Mutations in a minibinder against human ribosome production factor 2 homolog

The target is the Brix domain of human ribosome production factor 2 homolog.

Target sequence: KNAMLIKGGNANATVTKVLKDVYALKKPYGVLYKKKNITRPFEDQTSLEFFSKKSDCSLFMFGSHNKKRPNNLVIGRMYDYHVLDMIELGIENFVSLKDIKNSKCPEGTKPMLIFAGDDFDVTEDYRRLKSLLIDFFRGPTVSNIRLAGLEYVLHFTALNGKIYFRSYKLLLKKSGCRTPRIELEEMGPSLDLVLRRTHLASDD

Starting binder sequence: MLKRIRRNWGKLKKTPKFIRLMARIPLLRFKLENASKSERKDLIRQINETWERLEDHAINFKP

The predicted pose of the binder on its target:
């Protein structure tokens, strides 16, 4: 499934960089729109639905910024080019992909998705978010890309009302002793998120 | 030993035990960032124990 990444009319540097970094994770299954789009997804989905049809993207991430909802992301999915559901998240902290020194995985590498924290299993809004994040970040099944490590991991942690997004390379190393060691090497981006609004599959 | 883990990786990474332990490590690290002085020693022990369990699972995994 292809994702479109769109910035709103007031998108600031943080939101713009987040969209660029998420696009890097989605390549080649994404479209990054360069032009600003003055829309409010929770109030009027017309523009998003038009872009979905034009670019044949069933997933979207819309970034915006204003005083009421600063550093804002809306992640959503389409059915038959109409918004099926979407979730609004606030960005509380961000470390760009470029600011983390470790080597990155090749483009198109399929991630292993791991969700930590009981809320992803028991709290309705978090269950919906988990479902949406799986759809958004699940890559195609087929990949013959050789990794320097064992695996590429996207980790979502729900803790104390926040959602922590981290990206790791899983490494298998031999320490000075005979016992192998498994390590996580952070690749980025790093996002600390809070849940804001939801528009869940309420329409028939 | 490394060769066997790499050979069995496709099945090993899908086991419920592996997934649980992998999720637990970052969760404990975030808890440690906000931990009180009295909690820190126990959280560090839990992190080290979780890594040990993960590595033991990988070493002893039979496909």
């Amino acid at each position: 499934k292809n994702a479109m990444l769109i910035k709103g009319g007031n998108a600031n540097a943080t939101v713009t960089k987040v969209l660029k970094d998420v696009y890097a994770l989605k390549k080649p299954y994404g479209v990054l729109y360069k032009k600003k789009n003055i829309t409010r997804p929770f109030e009027d989905q017309t523009s998003l639905e038009f872009f979905s049809k034009k670019s044949d993207c069933s997933l979207f991430m819309f970034g915006s910024h204003n005083k009421k909802r600063p550093n804002n992301l809306v992640i959503g999915r389409m059915y038959d080019y109409h918004v099926l559901d979407m979730i609004e998240l606030g960005i509380e902290n961000f470390v760009s992909l470029k600011d983390i020194k470790n080597s990155k995985c090749p483009e198109g590498t399929k991630p292993m998705l791991i969700f930590a924290g009981d809320d992803f299993d028991v709290t309705e809004d978090y269950r919906r978010l988990k479902s949406l994040l799986i759809d958004f970040f699940r890559g195609p099944t087929v990949s013959n890309i050789r990794l320097a490590g064992l695996e590429y991991v996207l980790h979502f942690t729900a803790l104390n009302g926040k959602i922590y997004f981290r990206s790791y390379k899983l490494l298998l190393k031999k320490s000075g002793c005979r016992t192998p060691r498994i390590e996580l090497e952070e690749m980025g981006p790093s996002l600390d998120l809070v849940l804001r609004r939801t528009h869940l599959a309420s329409d028939d | 030993m490394l060769k066997r883990i790499r050979r069995n990786w496709g099945k090993l990474k899908k086991t419920p035990k592996f997934i649980r332990l992998m999720a637990r490590i970052p969760l404990l690290r975030f808890k440690l960032e906000n931990a009180s002085k009295s909690e820190r020693k126990d959280l560090i022990r839990q992190i080290n124990e979780t890594w040990e369990r993960l590595e033991d699972h990988a070493i002893n995994f039979k496909p």

All structures and effects described here come from computational prediction, and none has been confirmed by experiment.

(1) Phe18Met, in the binder's second helix, reduces predicted binding, so the starting sequence remains the working design. Methionine lies against target Met112 as the phenylalanine does, but the binder shifts its pose and forms new contacts elsewhere. A flexible chain may seat the helix less firmly than a rigid ring, although the contacts alone do not explain the loss.

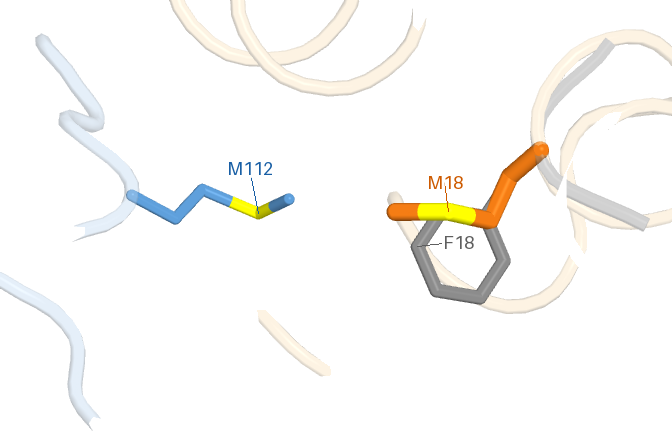
Phe18Met beside target Met112, with the old binder laid onto the new pose; close-ups show the old side chain in gray, the new one in orange and target residues in blue. Only one of the repeated predictions is pictured each time, with dashes for its possible hydrogen bonds; the text counts only contacts that most of the models share.

(2) Ile19Val/Trp51Ile probably lowers computed binding and is not retained. In the third helix, Trp51 covers target Ile182, Glu183 and Leu184, whereas the smaller isoleucine meets target Arg146 in a shifted pose. Binder position 19 stays peripheral, grazing target Ile114 before and Thr179 after. The apparent loss may reflect this repositioning and cannot be assigned to either mutation.

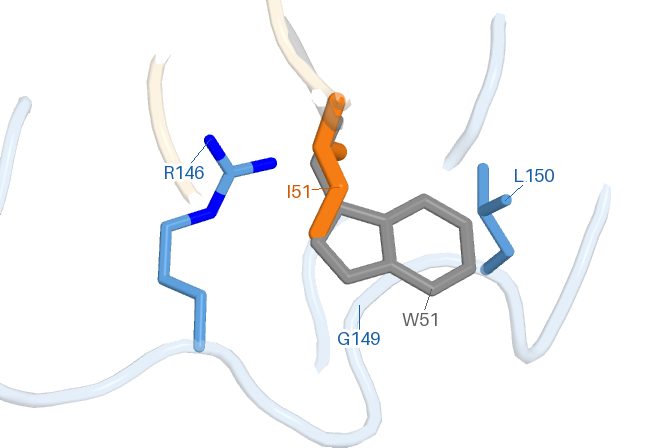
Trp51Ile with target Arg146, Gly149 and Leu150, the old binder superimposed on the new pose.

(3) Met1Gln/Asn34Leu improves predicted binding, and both mutations enter the working design. At the binder's N-terminus, glutamine rests on target Pro180 just as methionine does. In the second helix, Asn34 has no stable partner, while leucine lightly brushes target Leu159 and Asn160. Extra nonpolar surface there may help, but the pose also moves, and the two contributions cannot be separated.

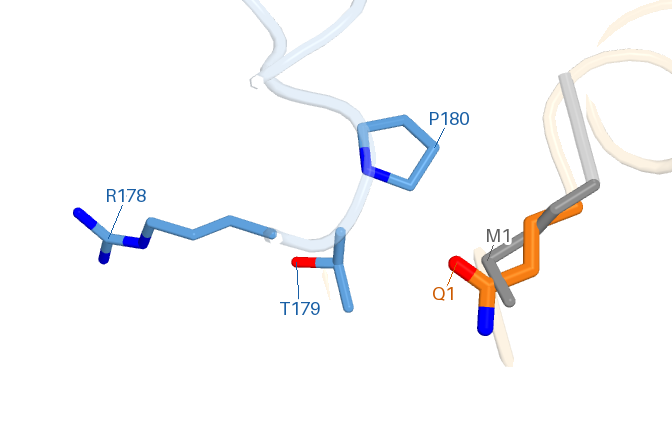
Met1Gln near target Arg178, Thr179 and Pro180.

(4) With Phe18Trp/Trp51Met, computed binding goes down sharply, and the pair is discarded. The larger ring at binder position 18 leaves target Met112 for Leu170 and Ile182. Methionine at 51 keeps only Ile182 among the tryptophan's partners, and binder Leu54 loses its contact with that same target residue. The new ring may disturb the packing around Ile182, though either mutation could be responsible.

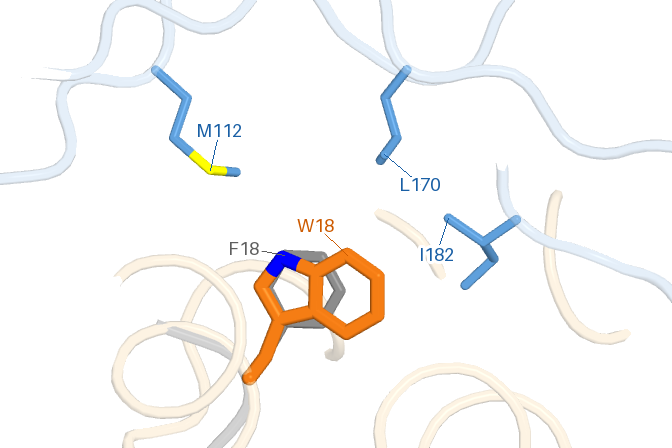
Phe18Trp among target Met112, Leu170 and Ile182.

(5) Phe30Ala/Glu55Gln leaves predicted binding essentially unchanged, and the working design stands. In the second helix, alanine retains target Tyr164 but gives up the ring's contacts with Thr157 and Arg166, and binder Glu33 forms a salt bridge to that arginine. In the third helix, glutamine preserves the glutamate's hydrogen bond to the backbone of target Ile182. The new ion pair may offset the lost packing.

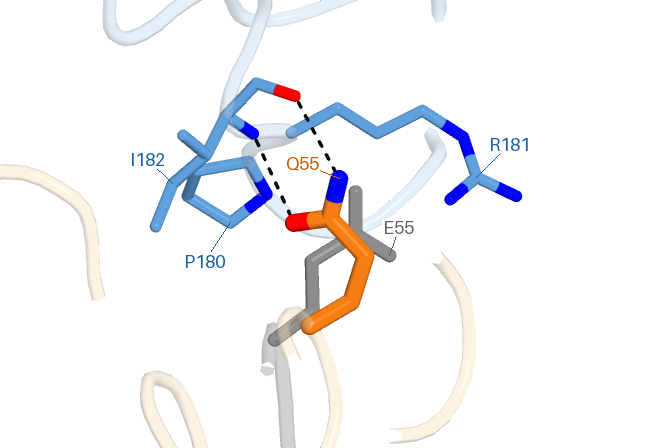
Glu55Gln alongside target Pro180, Arg181 and Ile182.

(6) Gln1Phe/Trp9Tyr has a neutral predicted effect and is not adopted. Phenylalanine takes over the terminal contact with target Pro180. In the first helix, tyrosine reproduces the tryptophan's packing against target Leu150, Glu151 and Leu170, together with its hydrogen bond to Glu151. Both side chains combine an aromatic face with a hydrogen-bond donor, which plausibly explains the tolerance.

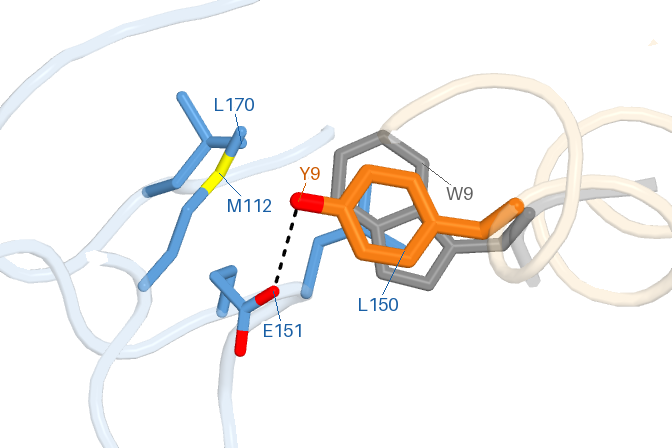
Trp9Tyr with target Met112, Leu150, Glu151 and Leu170.

(7) Phe30Ile is favored by the calculation and is carried forward. Isoleucine keeps the contacts with target Thr157 and Tyr164 but releases Arg166, which pairs with binder Glu33. Binder Pro26 also gains target Tyr168 and Leu184. The same salt bridge appears in the alanine-containing variant 5, suggesting that removing the ring admits the glutamate, while isoleucine preserves packing that alanine cannot supply.

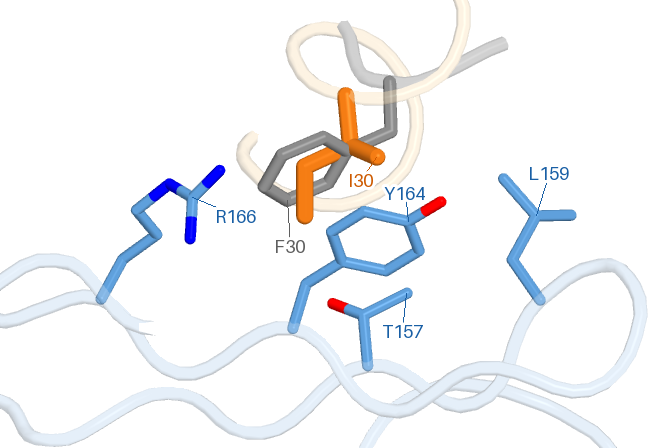
Phe30Ile amid target Thr157, Leu159, Tyr164 and Arg166.

(8) For Leu2Met/Ala23Ile the predicted effect is strongly negative, and neither mutation is kept. In the first helix, methionine retains the leucine's contacts with target Leu172, Lys174 and Pro180 and adds Lys173. In the second, isoleucine keeps the alanine's backbone hydrogen bond to target His155 and now presses against Ile114 and Ala116, while binder Gln1 loses target Pro180. A branched side chain may crowd a closely fitting part of the helix, although this variant does not isolate it.

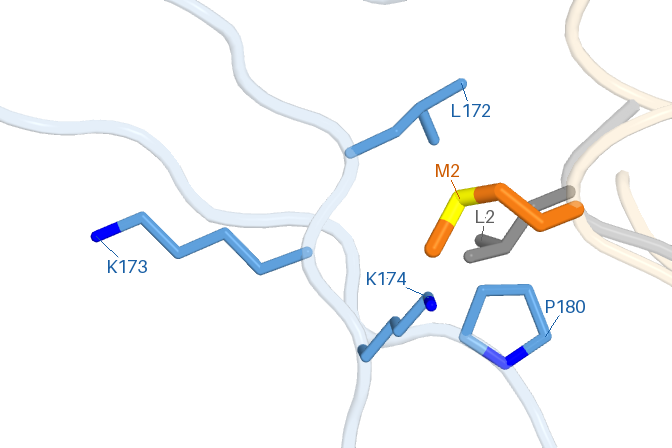
Leu2Met next to target Leu172, Lys173, Lys174 and Pro180.

(9) Glu55Phe reduces predicted binding, so glutamate stays. In the working design, it forms a salt bridge with target Arg181 and a hydrogen bond to the backbone of Ile182. Phenylalanine lies against target Thr179, Pro180 and Ile182, but its ring can make neither polar interaction. Nonpolar contact appears to be a poor replacement along this target strand.

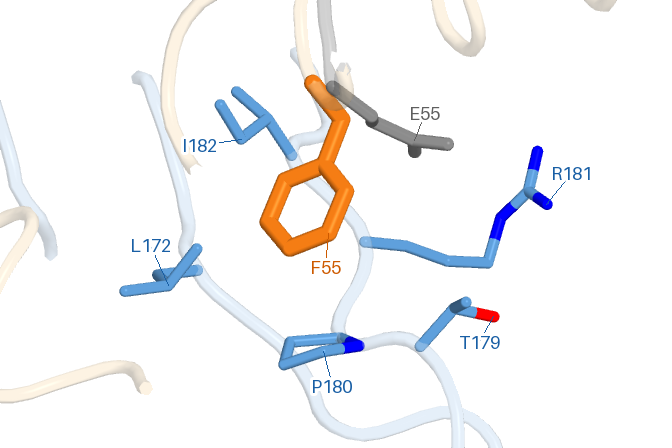
Glu55Phe with target Thr179, Pro180, Arg181 and Ile182.

(10) After Gln1Val/Leu2Asp, computed binding holds about level, and the pair is set aside. Valine still meets target Pro180, and aspartate keeps the leucine's neighbors, target Leu172, Lys174 and Pro180. Binder Ile5 and Ile59 lose that proline, while Glu55 gains a salt bridge to target Arg178. The tolerance of a charge in place of leucine suggests that the binder's tip is not tightly buried.

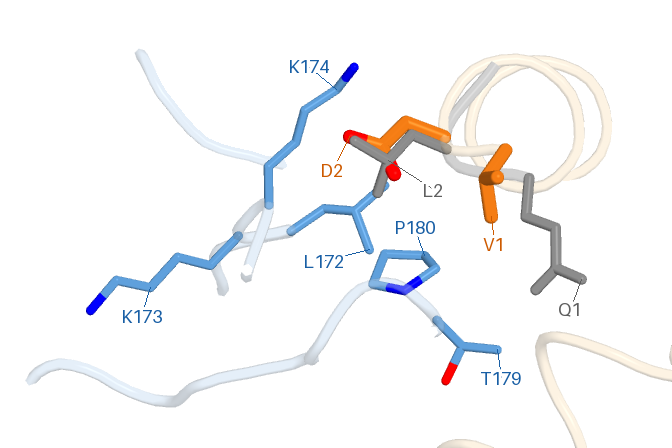
Gln1Val and Leu2Asp near target Leu172, Lys174 and Pro180.

(11) Ala23Leu/Leu27Tyr is strongly disfavored by the calculation and is dropped. Leucine at 23 adds contact with target Ile114 and keeps the backbone hydrogen bond to His155. One helical turn away, tyrosine reaches target Ala116 as well as the existing partner Thr157. Binder Gln1, Leu2 and Arg6 all lose contacts. As in variant 8, added bulk on this face of the second helix may unsettle the fit of the first.

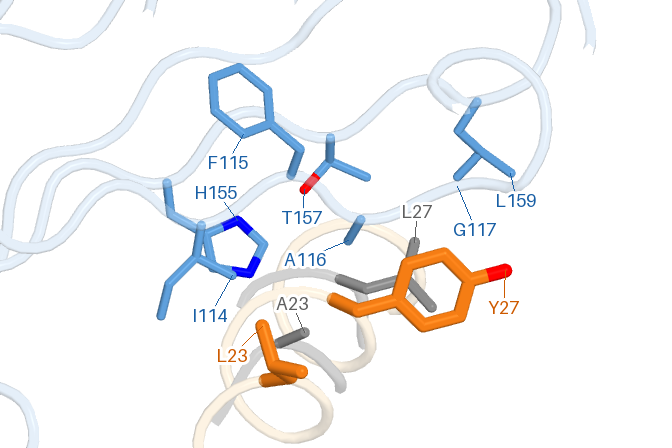
Ala23Leu and Leu27Tyr facing target Ile114, Ala116, His155 and Thr157.

(12) Ile59Glu makes no appreciable difference to predicted binding, and isoleucine remains. Both side chains, near the end of the third helix, touch target Pro180, although binder Glu55 loses its packing against target Ile182. The site is probably open enough for the glutamate's methylene groups to meet the proline while its charge stays solvated.

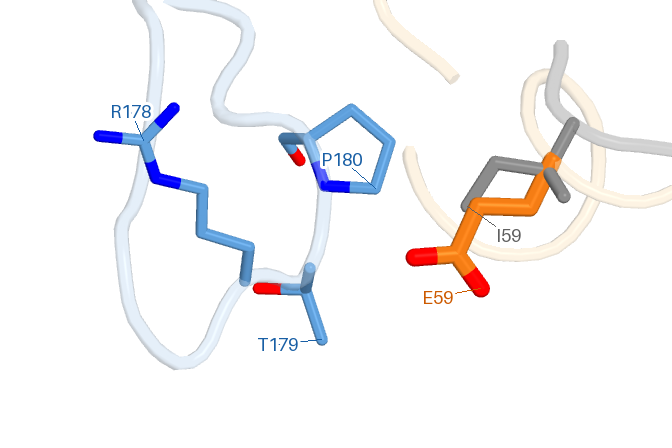
Ile59Glu beside target Arg178, Thr179 and Pro180.

(13) Lys13His/Met22Leu leaves predicted binding about unchanged and is not taken forward. In the first helix, histidine keeps the lysine's contact with target Met112 but loses its salt bridge to Glu151. In the second, leucine occupies the methionine's hydrophobic site on target Ile114, Leu170 and Leu184. New hydrogen bonds from binder Gln1 and Arg6 to the target backbone may compensate for the missing ion pair.

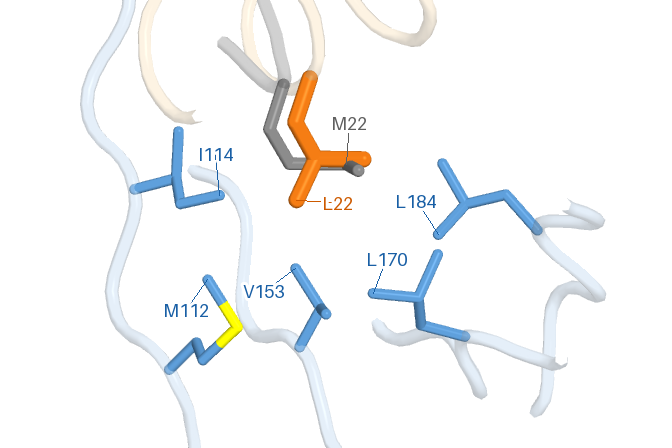
Met22Leu among target Ile114, Val153, Leu170 and Leu184.

(14) With Lys13Tyr/Arg29Val, predicted binding is greatly reduced, and both original residues stay. Tyrosine lies against target Met112 and Glu151 without the lysine's salt bridge. Valine, in the second helix, loses the arginine's faint contact with target Tyr168 and Leu184. Because variant 13 tolerates losing the same bridge, tyrosine's bulk or the removal of Arg29 may matter more, but the contacts do not distinguish these possibilities.

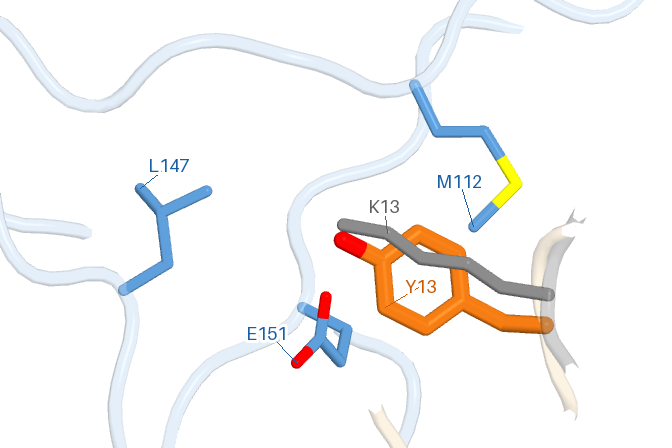
Lys13Tyr with target Met112, Leu147 and Glu151.

(15) With Leu27Ser/Trp51Gly, computed binding goes up, and both mutations join the working design. Leucine's packing against target Thr157 gives way to glancing serine contacts with Ala116, His155 and Thr157. Glycine forfeits the tryptophan's contacts with target Ile182, Glu183 and Leu184. Meanwhile, binder Met22 gains target Val153 and a backbone hydrogen bond to His155, and binder Arg29 bonds to the backbone of target Leu184. Less bulk may let the second helix settle, though neither mutation can be credited alone.

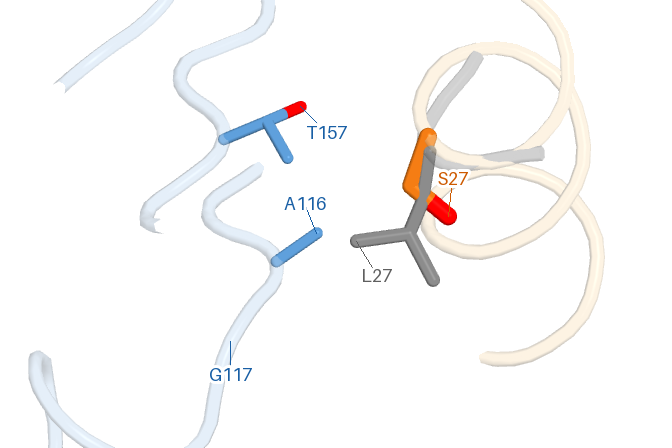
Leu27Ser opposite target Ala116, Gly117 and Thr157.

(16) Ile25Met is neither favored nor disfavored by the calculation, and isoleucine is retained. Either side chain at this second-helix position only skims target Leu184, and neighboring binder Pro26 loses its contact with that residue. The longer, more flexible methionine finds no new partner, consistent with a position at the margin of the interface.

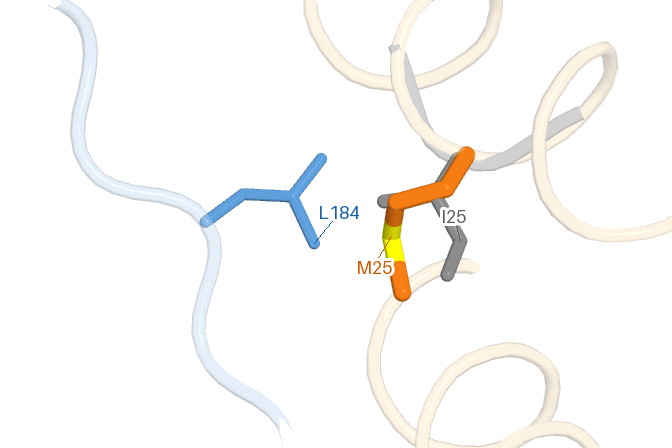
Ile25Met near target Leu184.

(17) Glu55Gln, now on its own, leaves computed binding much the same and is not adopted. Glutamine loses the salt bridge to target Arg181 but still lies against it, and hydrogen-bonds to the target backbone at Pro180 as well as Ile182. Binder Glu52 takes over the pairing with the arginine. Set against the phenylalanine of variant 9, this suggests that hydrogen bonding matters more than charge at position 55.

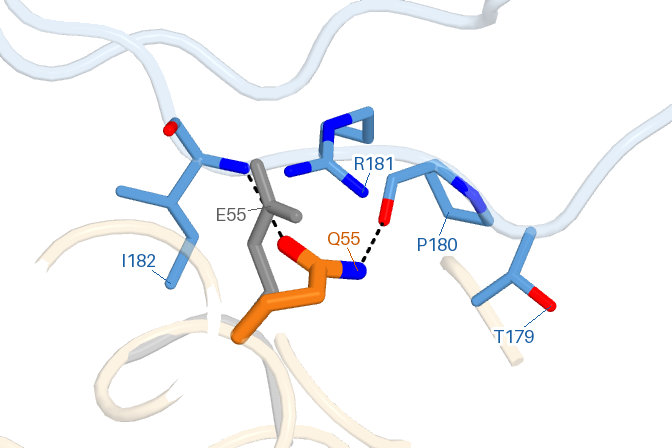
Glu55Gln with target Thr179, Pro180, Arg181 and Ile182.

(18) Pro26Ala slightly improves predicted binding and enters the working design. Proline touches target His155, Tyr168 and Leu184, whereas alanine keeps only His155, and binder Arg29 now settles against the other two. Alanine restores a backbone amide hydrogen within the second helix and takes up less room, so either a more regular helix or better access for the arginine could underlie the small gain.

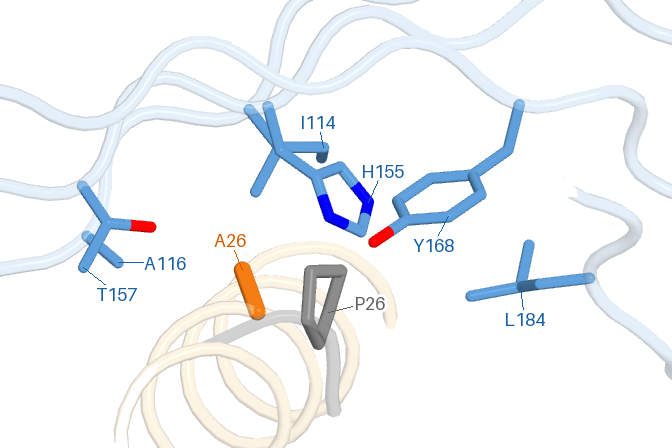
Pro26Ala facing target His155, Tyr168 and Leu184.

(19) Phe18Leu/Ile25Phe has little net predicted effect, and the working design is unaltered. Leucine retains only a tenuous version of the ring's contact with target Met112, while phenylalanine at 25 rests on target Leu184, which isoleucine scarcely reaches. A loss at one site may balance a gain at the other, although neither mutation is examined separately.

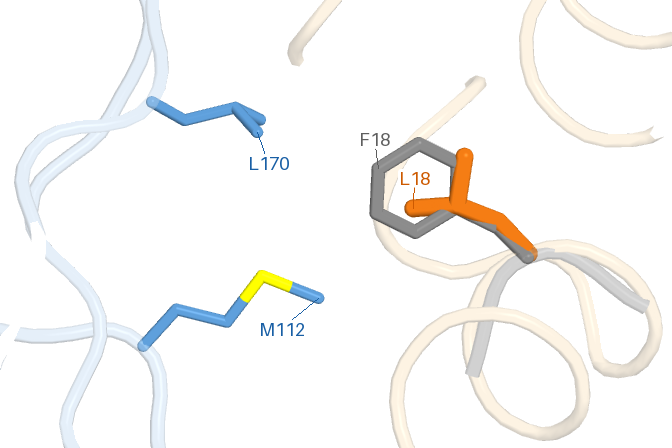
Phe18Leu beside target Met112 and Leu170.

The best design overall is variant 18, which carries Met1Gln/Pro26Ala/Leu27Ser/Phe30Ile/Asn34Leu/Trp51Gly. Its predicted binding is greatly improved over that of the starting binder, and its interface is modelled with confidence.

Final binder sequence: QLKRIRRNWGKLKKTPKFIRLMARIASLRIKLELASKSERKDLIRQINETGERLEDHAINFKP

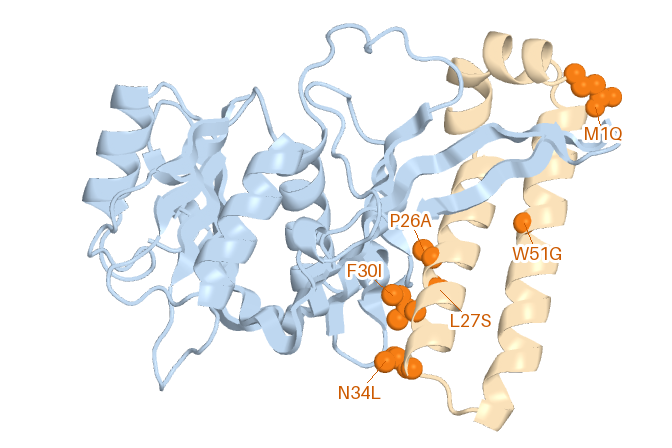
The whole final complex, with the target in pale blue, the binder in pale orange and side chains that differ from the start as orange spheres.

Against this target, the predictions favor a binder that covers the largely hydrophobic strands with modestly sized side chains and meets nearby charges with polar ones. In the second helix, Phe18 rests on target Met112, and an aliphatic residue at 22, methionine or apparently leucine, covers target Ile114 and Leu170. Small residues are preferred at binder positions 23, 26 and 27, opposite target Ala116, His155 and Thr157. Isoleucine is favored over phenylalanine at 30, against target Thr157, Leu159, Tyr164 and Arg166. Beside it, binder Glu33 pairs with that arginine, and binder Arg29 hydrogen-bonds to target Tyr168.

On the flanking helices, the predictions support an aromatic hydrogen-bond donor at binder position 9, facing target Glu151, and glutamate or glutamine at 55, bonding to the backbone of target Ile182. Binder positions 1, 2, 25 and 59 tolerate varied side chains, and Trp51 is dispensable, at least alongside Ser27. Methionine at 18 and phenylalanine at 55 are each disfavored on their own. The largest predicted losses accompany larger residues at 23 or 27, Phe18Trp/Trp51Met and Lys13Tyr/Arg29Val. These are best avoided, with the qualification that all were assessed only as paired mutations.